User: The target is 5-formyltetrahydrofolate cyclo-ligase from Nitrososphaerota.

Target sequence: MVESKENIRKQFLQKRDGLSADFISISSKQIRKNLNKIEEYRNAQSVACYHSTGSEVKTHEIMQEILSHGKTLGLPRVKGNEIMFCDVKKFEDLEKGEFGIMEPKQNCPILEKFDIIVVPAIAMAENGQRLGYGMGYYDRFLAGKNTLTIALAYTKSIAKNIPKSDSDILIDMIVTEDGVIESKIG

Starting nanobody, numbered sequentially along the chain: QVQLQESGGGLVQAGGSLRLSCAASGSSVILAVMGWYRQAPGKEREQVAGIFSDGTANYADSVKGRFTISRDNDTVYLQMNSLKPEDTAVYYCAALPYTTGAYSRDLIYWGQGTQVTVSS

The predicted pose of the binder on its target:
Amino acid sequence: MVESKENIRKQFLQKRDGLSADFISISSKQIRKNLNKIEEYRNAQSVACYHSTGSEVKTHEIMQEILSHGKTLGLPRVKGNEIMFCDVKKFEDLEKGEFGIMEPKQNCPILEKFDIIVVPAIAMAENGQRLGYGMGYYDRFLAGKNTLTIALAYTKSIAKNIPKSDSDILIDMIVTEDGVIESKIG
Amino acid sequence: QVQLQESGGGLVQAGGSLRLSCAASGSSVILAVMGWYRQAPGKEREQVAGIFSDGTANYADSVKGRFTISRDNDTVYLQMNSLKPEDTAVYYCAALPYTTGAYSRDLIYWGQGTQVTVSS
């Protein structure tokens, strides 16, 4: 009866992959502007972010902005089944990995605490339920932490309902090109 | 767990063509990029081509214009034209899952490899 998370992921990813380059560019710029409307984000001194690829909300300008303000930027590296965030002080701290995808160099220090964690999503529900890529990395990293979490998503990636698992972590805020959505917990 | 199954390798004369295919199965994991690596005897494994889920493709300089990668969901193809003896290698299908903006060689799923031999 209820569509599986796997099917929903494929549907929303296909939709996101169908977005034009112009829409992605324009919407990502607006998402960055809307992100800067959040006082906690502007005041953060350490931000974990992701290095966008494909049809994801673009983060390059967000990362440049964090670094230009002298803030700590954490970018992810995966080892085994865990996600870790590496201290990236400049883009030269990235290296070309497999398929030409950039990742933090092996010698970048690991950061464990952040004021804010910015996460990608394939789909988001307004209650904060995130549908990621199915590996559970963020859910495991965020478990037991009360760090402020912000998901970046296009309005077209907002879903009415997302099936939840016991281990799913709800996201505090969602930023779209239309504005900021605060999750209603509780 | 993702399992990759290659097919289409073989022996071909220089100037000839081959088409490799690779199907991924056994996983709910979303594959961000699929592609091909190759390893000639005594050489390091090197990327040949990759294609993202949105259709964006990249190629090693040594094969540009001769090889074409394409993708249909979790099946990837490599059309190899104008083959040269230096293209002789074991060709490995490779797939990298989406990992929330982090990609690592530790996460690549590898096929068993298929031999391509180009005779002069």

All structures and binding changes here are computed predictions, not lab measurements.

Is the binder edit S104A, in CDR3, likely to harm binding?

Advisor: No, it is predicted to be neutral. Serine only grazes target V78 and E103, while alanine rests against V78. That small nonpolar contact brings no clear gain, so the starting design remains the incumbent, the best so far.

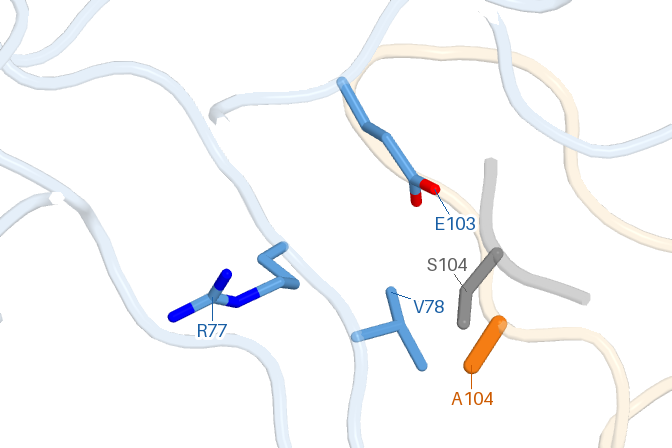
S104A near target R77, V78 and E103, with the old side chain gray, the new one orange and target residues blue. Each close-up shows one of several predicted models, with close polar atoms joined by dashes; the discussion ignores those that don't recur across predictions.

User: Does S53L, in CDR2, enhance binding?

Advisor: No, it reduces predicted binding. Serine's hydroxyl hydrogen-bonds to target D17. Leucine's side chain cannot, and its contact with target L13 apparently fails to compensate.

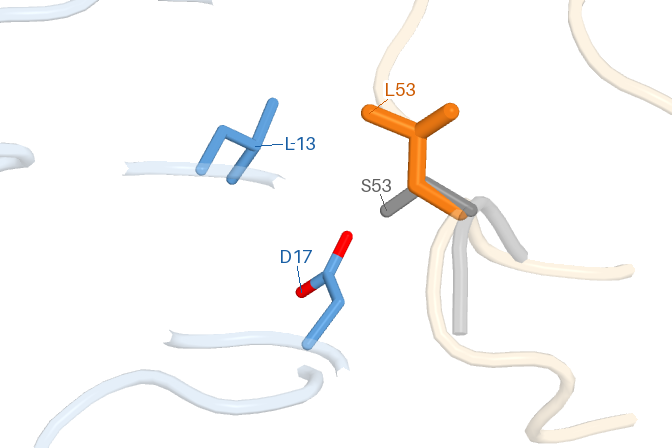
S53L beside target L13 and D17.

User: If I introduce T100I in CDR3, does binding go down?

Advisor: No, predicted binding holds steady. Threonine touches target Y133 and Y138, with a backbone hydrogen bond to Y138. Isoleucine lies against target P76, V78, I83, Y137 and Y138, but that bond goes, as does one from binder Y103 to target T53. Gains and losses may cancel, and T100 stays.

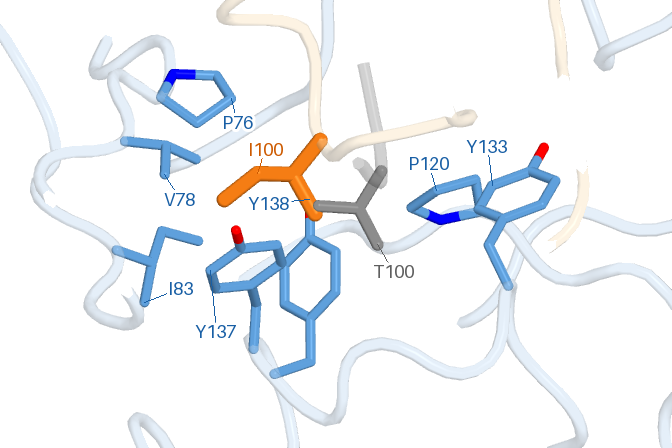
T100I among target P76, V78, I83, Y133, Y137 and Y138.

User: Is M34L, in CDR1, an upgrade?

Advisor: No, more of a predicted sidegrade. Methionine only brushes target F99 and leucine makes no lasting contact, so this position seems to contribute little directly. The incumbent stands.

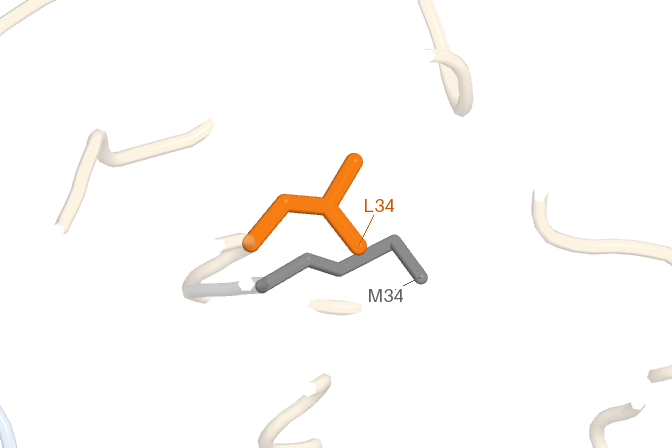
M34L, with no target residue close enough to draw.

User: Is S53F an improvement over the incumbent?

Advisor: No, it is a predicted setback. Like leucine, phenylalanine trades the hydrogen bond to target D17 for contact with target L13, suggesting that the polar link is worth more.

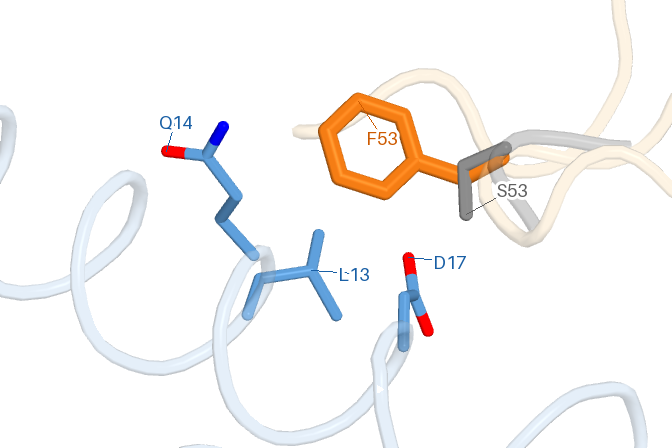
S53F beside target L13, Q14 and D17.

User: Is S53W likely to be harmful?

Advisor: Yes, it is expected to weaken binding. The bulky tryptophan merely skims target D17, giving up serine's hydrogen bond with no firm contact in return.

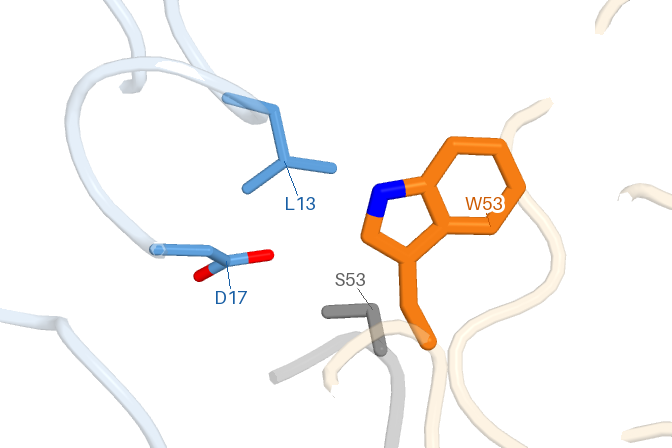
S53W beside target L13 and D17.

User: Does G101R, in CDR3, enhance binding?

Advisor: No, modelled binding falls. Glycine lightly touches target Y50, H51, E56 and P76. Arginine leans on Y50, hydrogen-bonds to the H51 backbone and forms a salt bridge with E56. However, binder T99 and A102 lose target Y137 and P76 respectively, and binder T100 loses its backbone bond to target Y138. Disturbing the loop may cost more than arginine adds.

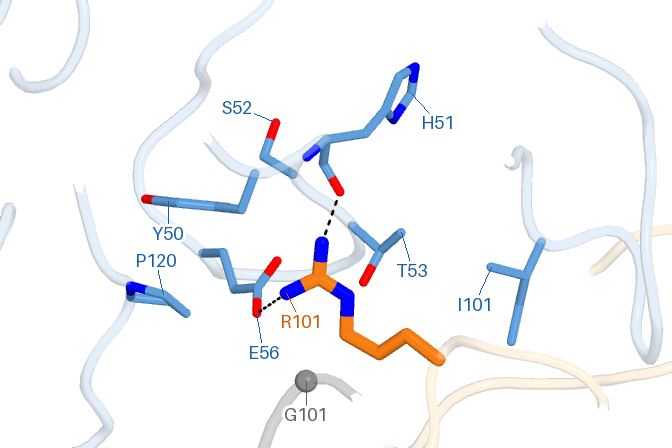
G101R near target Y50, H51, E56 and I101, with the old binder overlaid on the new pose.

User: So if I introduce T100W, does binding drop?

Advisor: No, it is predicted to hold. Tryptophan sits against target I83, Y137 and Y138, giving up threonine's contact with target Y133 and backbone bond to Y138. This hydrophobic patch seems to accept bulk without rewarding it, so T100 stays.

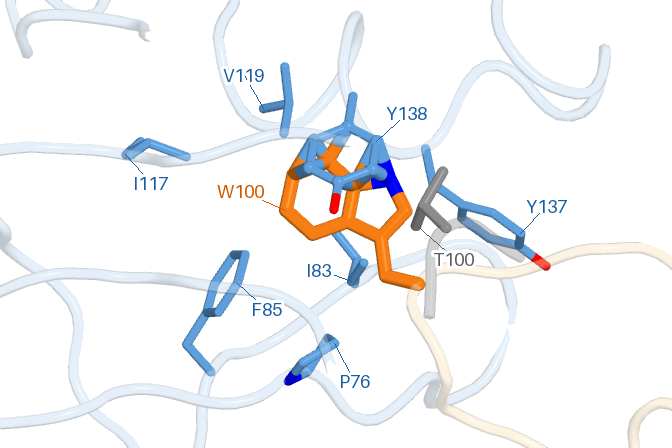
T100W among target P76, I83, F85, Y137 and Y138.

User: Is G101E an upgrade?

Advisor: No, a predicted downgrade. Glutamate reaches target P120, Y133 and Y138, but binder T100 lets go of Y138 and binder Y103, despite new contacts, loses its hydrogen bond to target T53. With both charges faring worse, glycine's small size or flexibility may be what matters.

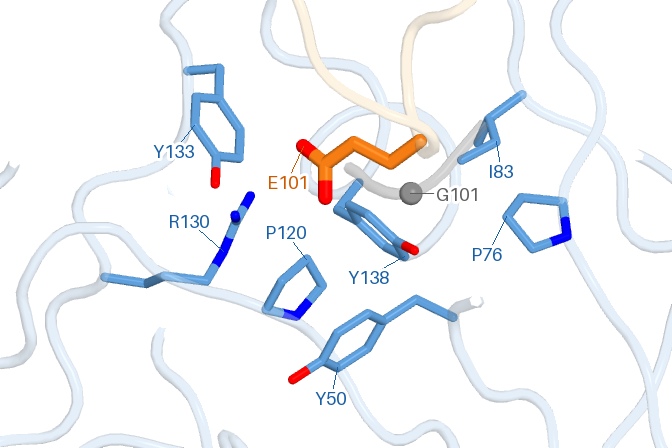
G101E among target Y50, P120, R130, Y133 and Y138.

User: Does S27I, in CDR1, improve on the incumbent?

Advisor: No, it is predicted to be on par and is set aside. Serine grazes target E6, while isoleucine has no stable partner. The pose shifts: binder Q47 gains hydrogen bonds to the backbone of target F99 and G100, while binder T99 and T100 lose target Y137 and Y138, perhaps an even trade.

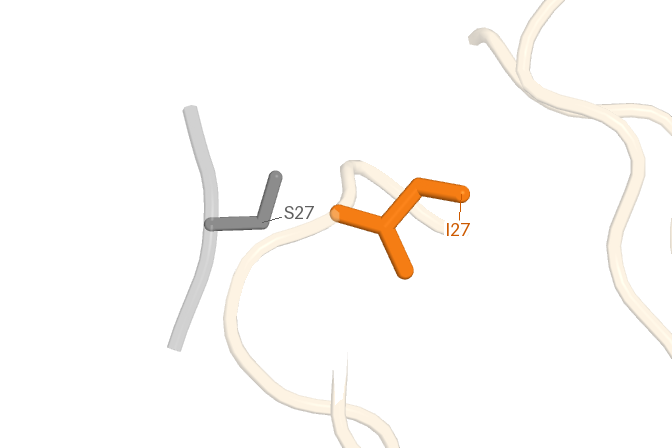
S27I, with the old binder overlaid on the new pose and no target residue near enough to draw.

User: Is Y109H, in CDR3, likely to hurt binding?

Advisor: No, the prediction is neutral. Neither ring holds a contact with the target. Elsewhere, binder P97 and T100 gain target M135 and Y50, while hydrogen bonds to target Y138 and T53 disappear. The incumbent is unchanged.

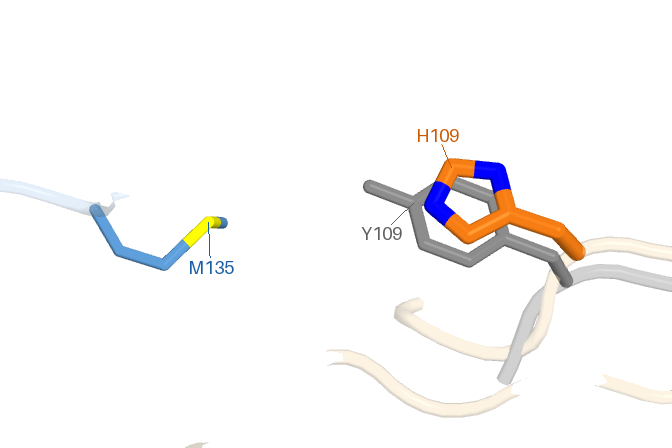
Y109H with target M135.

User: Does G35K, in CDR1, enhance binding?

Advisor: No, it sharply reduces predicted binding. Glycine sits just within reach of target F99, which binder V33, Y37, Q47, A94 and L96 surround. A long, charged lysine may crowd that ring, but the variant has no reliable pose, so its contacts cannot confirm this.

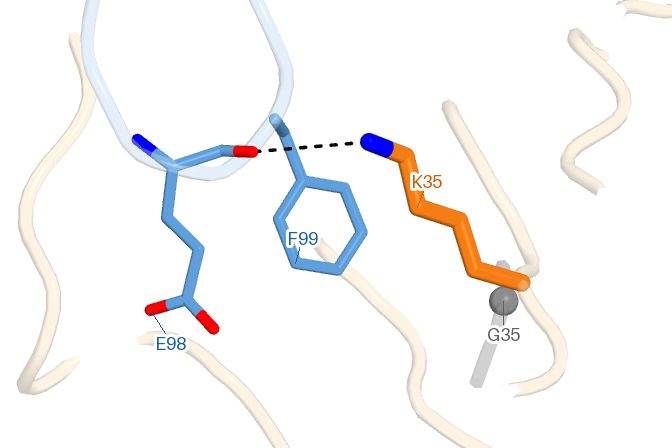
G35K with target E98 and F99.

User: If I introduce S53K, does binding go down?

Advisor: Yes, predicted binding drops. Lysine could in principle pair with target D17, but it lies against target L13 instead. Serine's hydrogen bond vanishes, and binder D54 also loses touch with D17.

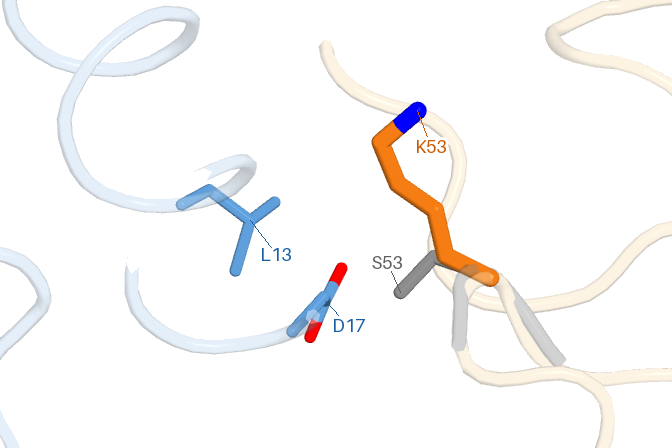
S53K beside target L13 and D17.

User: Is S28D, in CDR1, an upgrade?

Advisor: No, a computed sidegrade. Aspartate keeps serine's contact with target E6 but brings two negative charges together, and binder T100 loses its backbone bond to target Y138. Neither change appears costly. The starting design is still the incumbent.

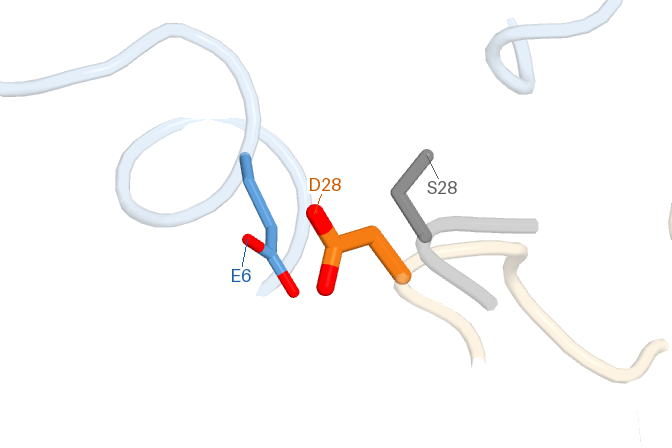
S28D beside target E6.

User: Is L107Y, in CDR3, an improvement over the incumbent?

Advisor: Yes, a predicted improvement. Leucine touches target V78, whereas tyrosine lies against target M135 and Y137, whose sulfur and ring suit an aromatic partner. Binder F52, D54 and T100 gain target T53, G54 and Y50 respectively, while binder Y98 and T100 lose target L13 and Y138. The benefit may come partly from this wider rearrangement. This step makes the L107Y variant the incumbent.

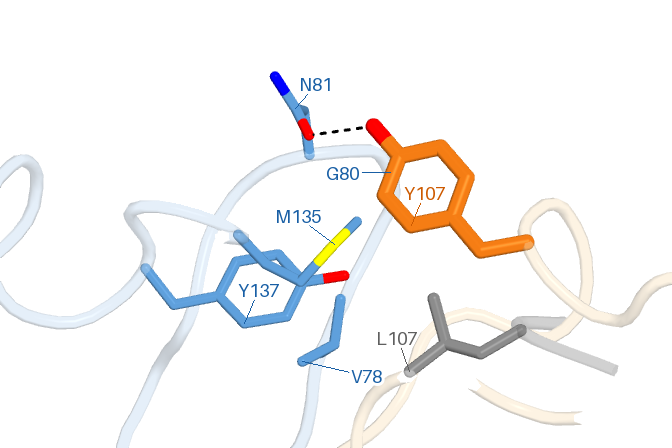
L107Y with target V78, G80, N81, M135 and Y137.

User: On that background, is G101R likely to be harmful?

Advisor: Yes, and the predicted loss is large. Glycine's light contacts, including target H51, P76 and E103, give way to arginine lying on target R77 and V78 and forming a salt bridge with E103. Binder A102 loses P76 and R77, and binder Y37 loses a hydrogen bond to the target F99 backbone. Again, a salt bridge seems not to repay the disruption.

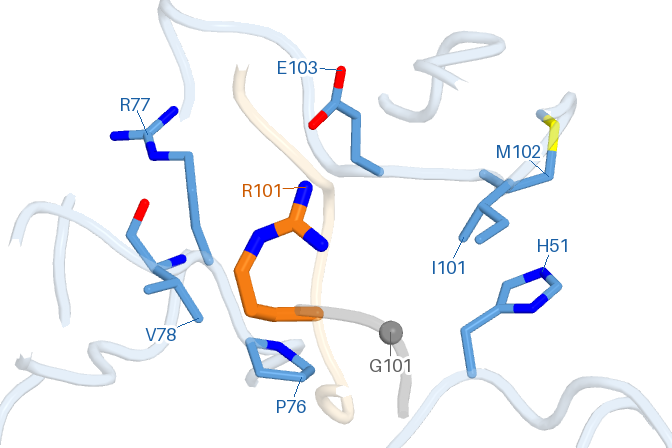
G101R among target H51, P76, R77, V78 and E103.

User: Does A102R, in CDR3, enhance binding?

Advisor: No, predicted binding is essentially unaltered. Alanine touches target P76 and R77. Arginine contacts target V78 and hydrogen-bonds to target R77, G80 and Y137, but binder Y37 and A94 lose interactions with target F99, and binder T100 loses target Y50. These losses may offset the gains, so A102 stays.

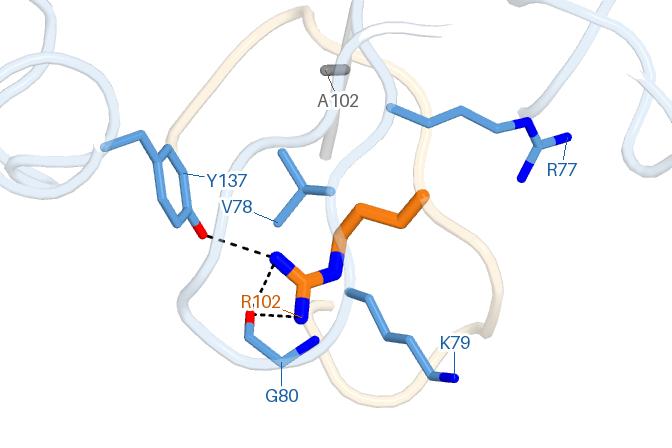
A102R near target R77, V78, G80 and Y137, with the old binder overlaid on the new pose.

User: If I introduce Y107R, does binding go down?

Advisor: No, predicted binding goes up, making this the new incumbent. The side chain leaves target M135 and Y137 for the target loop at G80 and N81. Arginine forms no salt bridge, so its reach and polarity may matter more than charge pairing. Binder I30 gains a backbone-to-backbone hydrogen bond with target Y133, and binder V29 and V33 gain target M135 and I101, possibly outweighing several lost interactions with target F99.

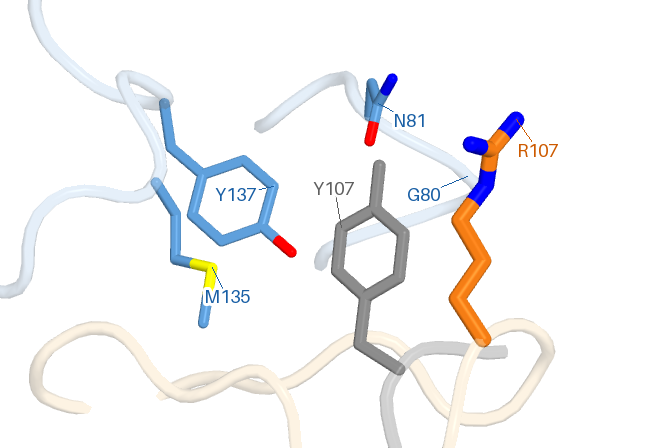
Y107R with target G80, N81, M135 and Y137.

User: Which design is best overall, and what does this target want?

Advisor: The best differs from the start only by L107R, reached through tyrosine. Its predicted binding is far better, with a confidently modelled interface.

Final sequence: QVQLQESGGGLVQAGGSLRLSCAASGSSVILAVMGWYRQAPGKEREQVAGIFSDGTANYADSVKGRFTISRDNDTVYLQMNSLKPEDTAVYYCAALPYTTGAYSRDRIYWGQGTQVTVSS

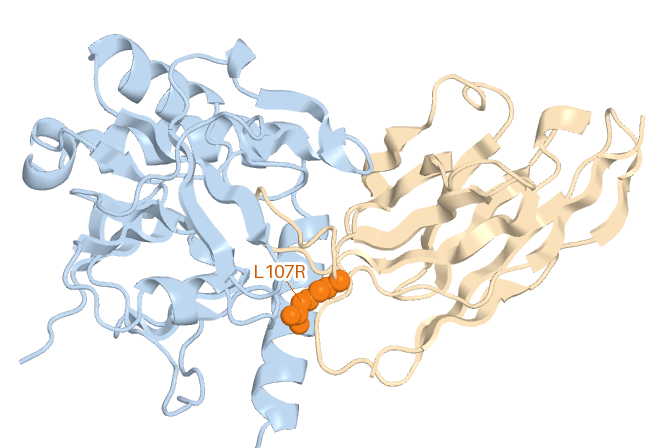
The whole final complex, with the target pale blue, the binder pale orange and the L107R side chain as orange spheres.

In this model, binder V33, Y37, Q47, N58 and L96 surround target F99. Hydrophobic binder V29 and I30 cover target M135, L13 and Y133. In CDR3, Y98 and T100 hydrogen-bond to target E56, R105 pairs with target E98 and E103, and S104 and D106 bond to the target G80 backbone.

On the binder, the predictions favor arginine at 107, then tyrosine, over leucine. They favor a small hydrogen-bonding serine at 53, facing target D17, and glycine at 101 and 35, though only lysine is compared at 35. Position 100 tolerates larger hydrophobic side chains without benefit. The predictions argue against bulky replacements at 53 and long, charged ones at either glycine, even when they offer a new salt bridge.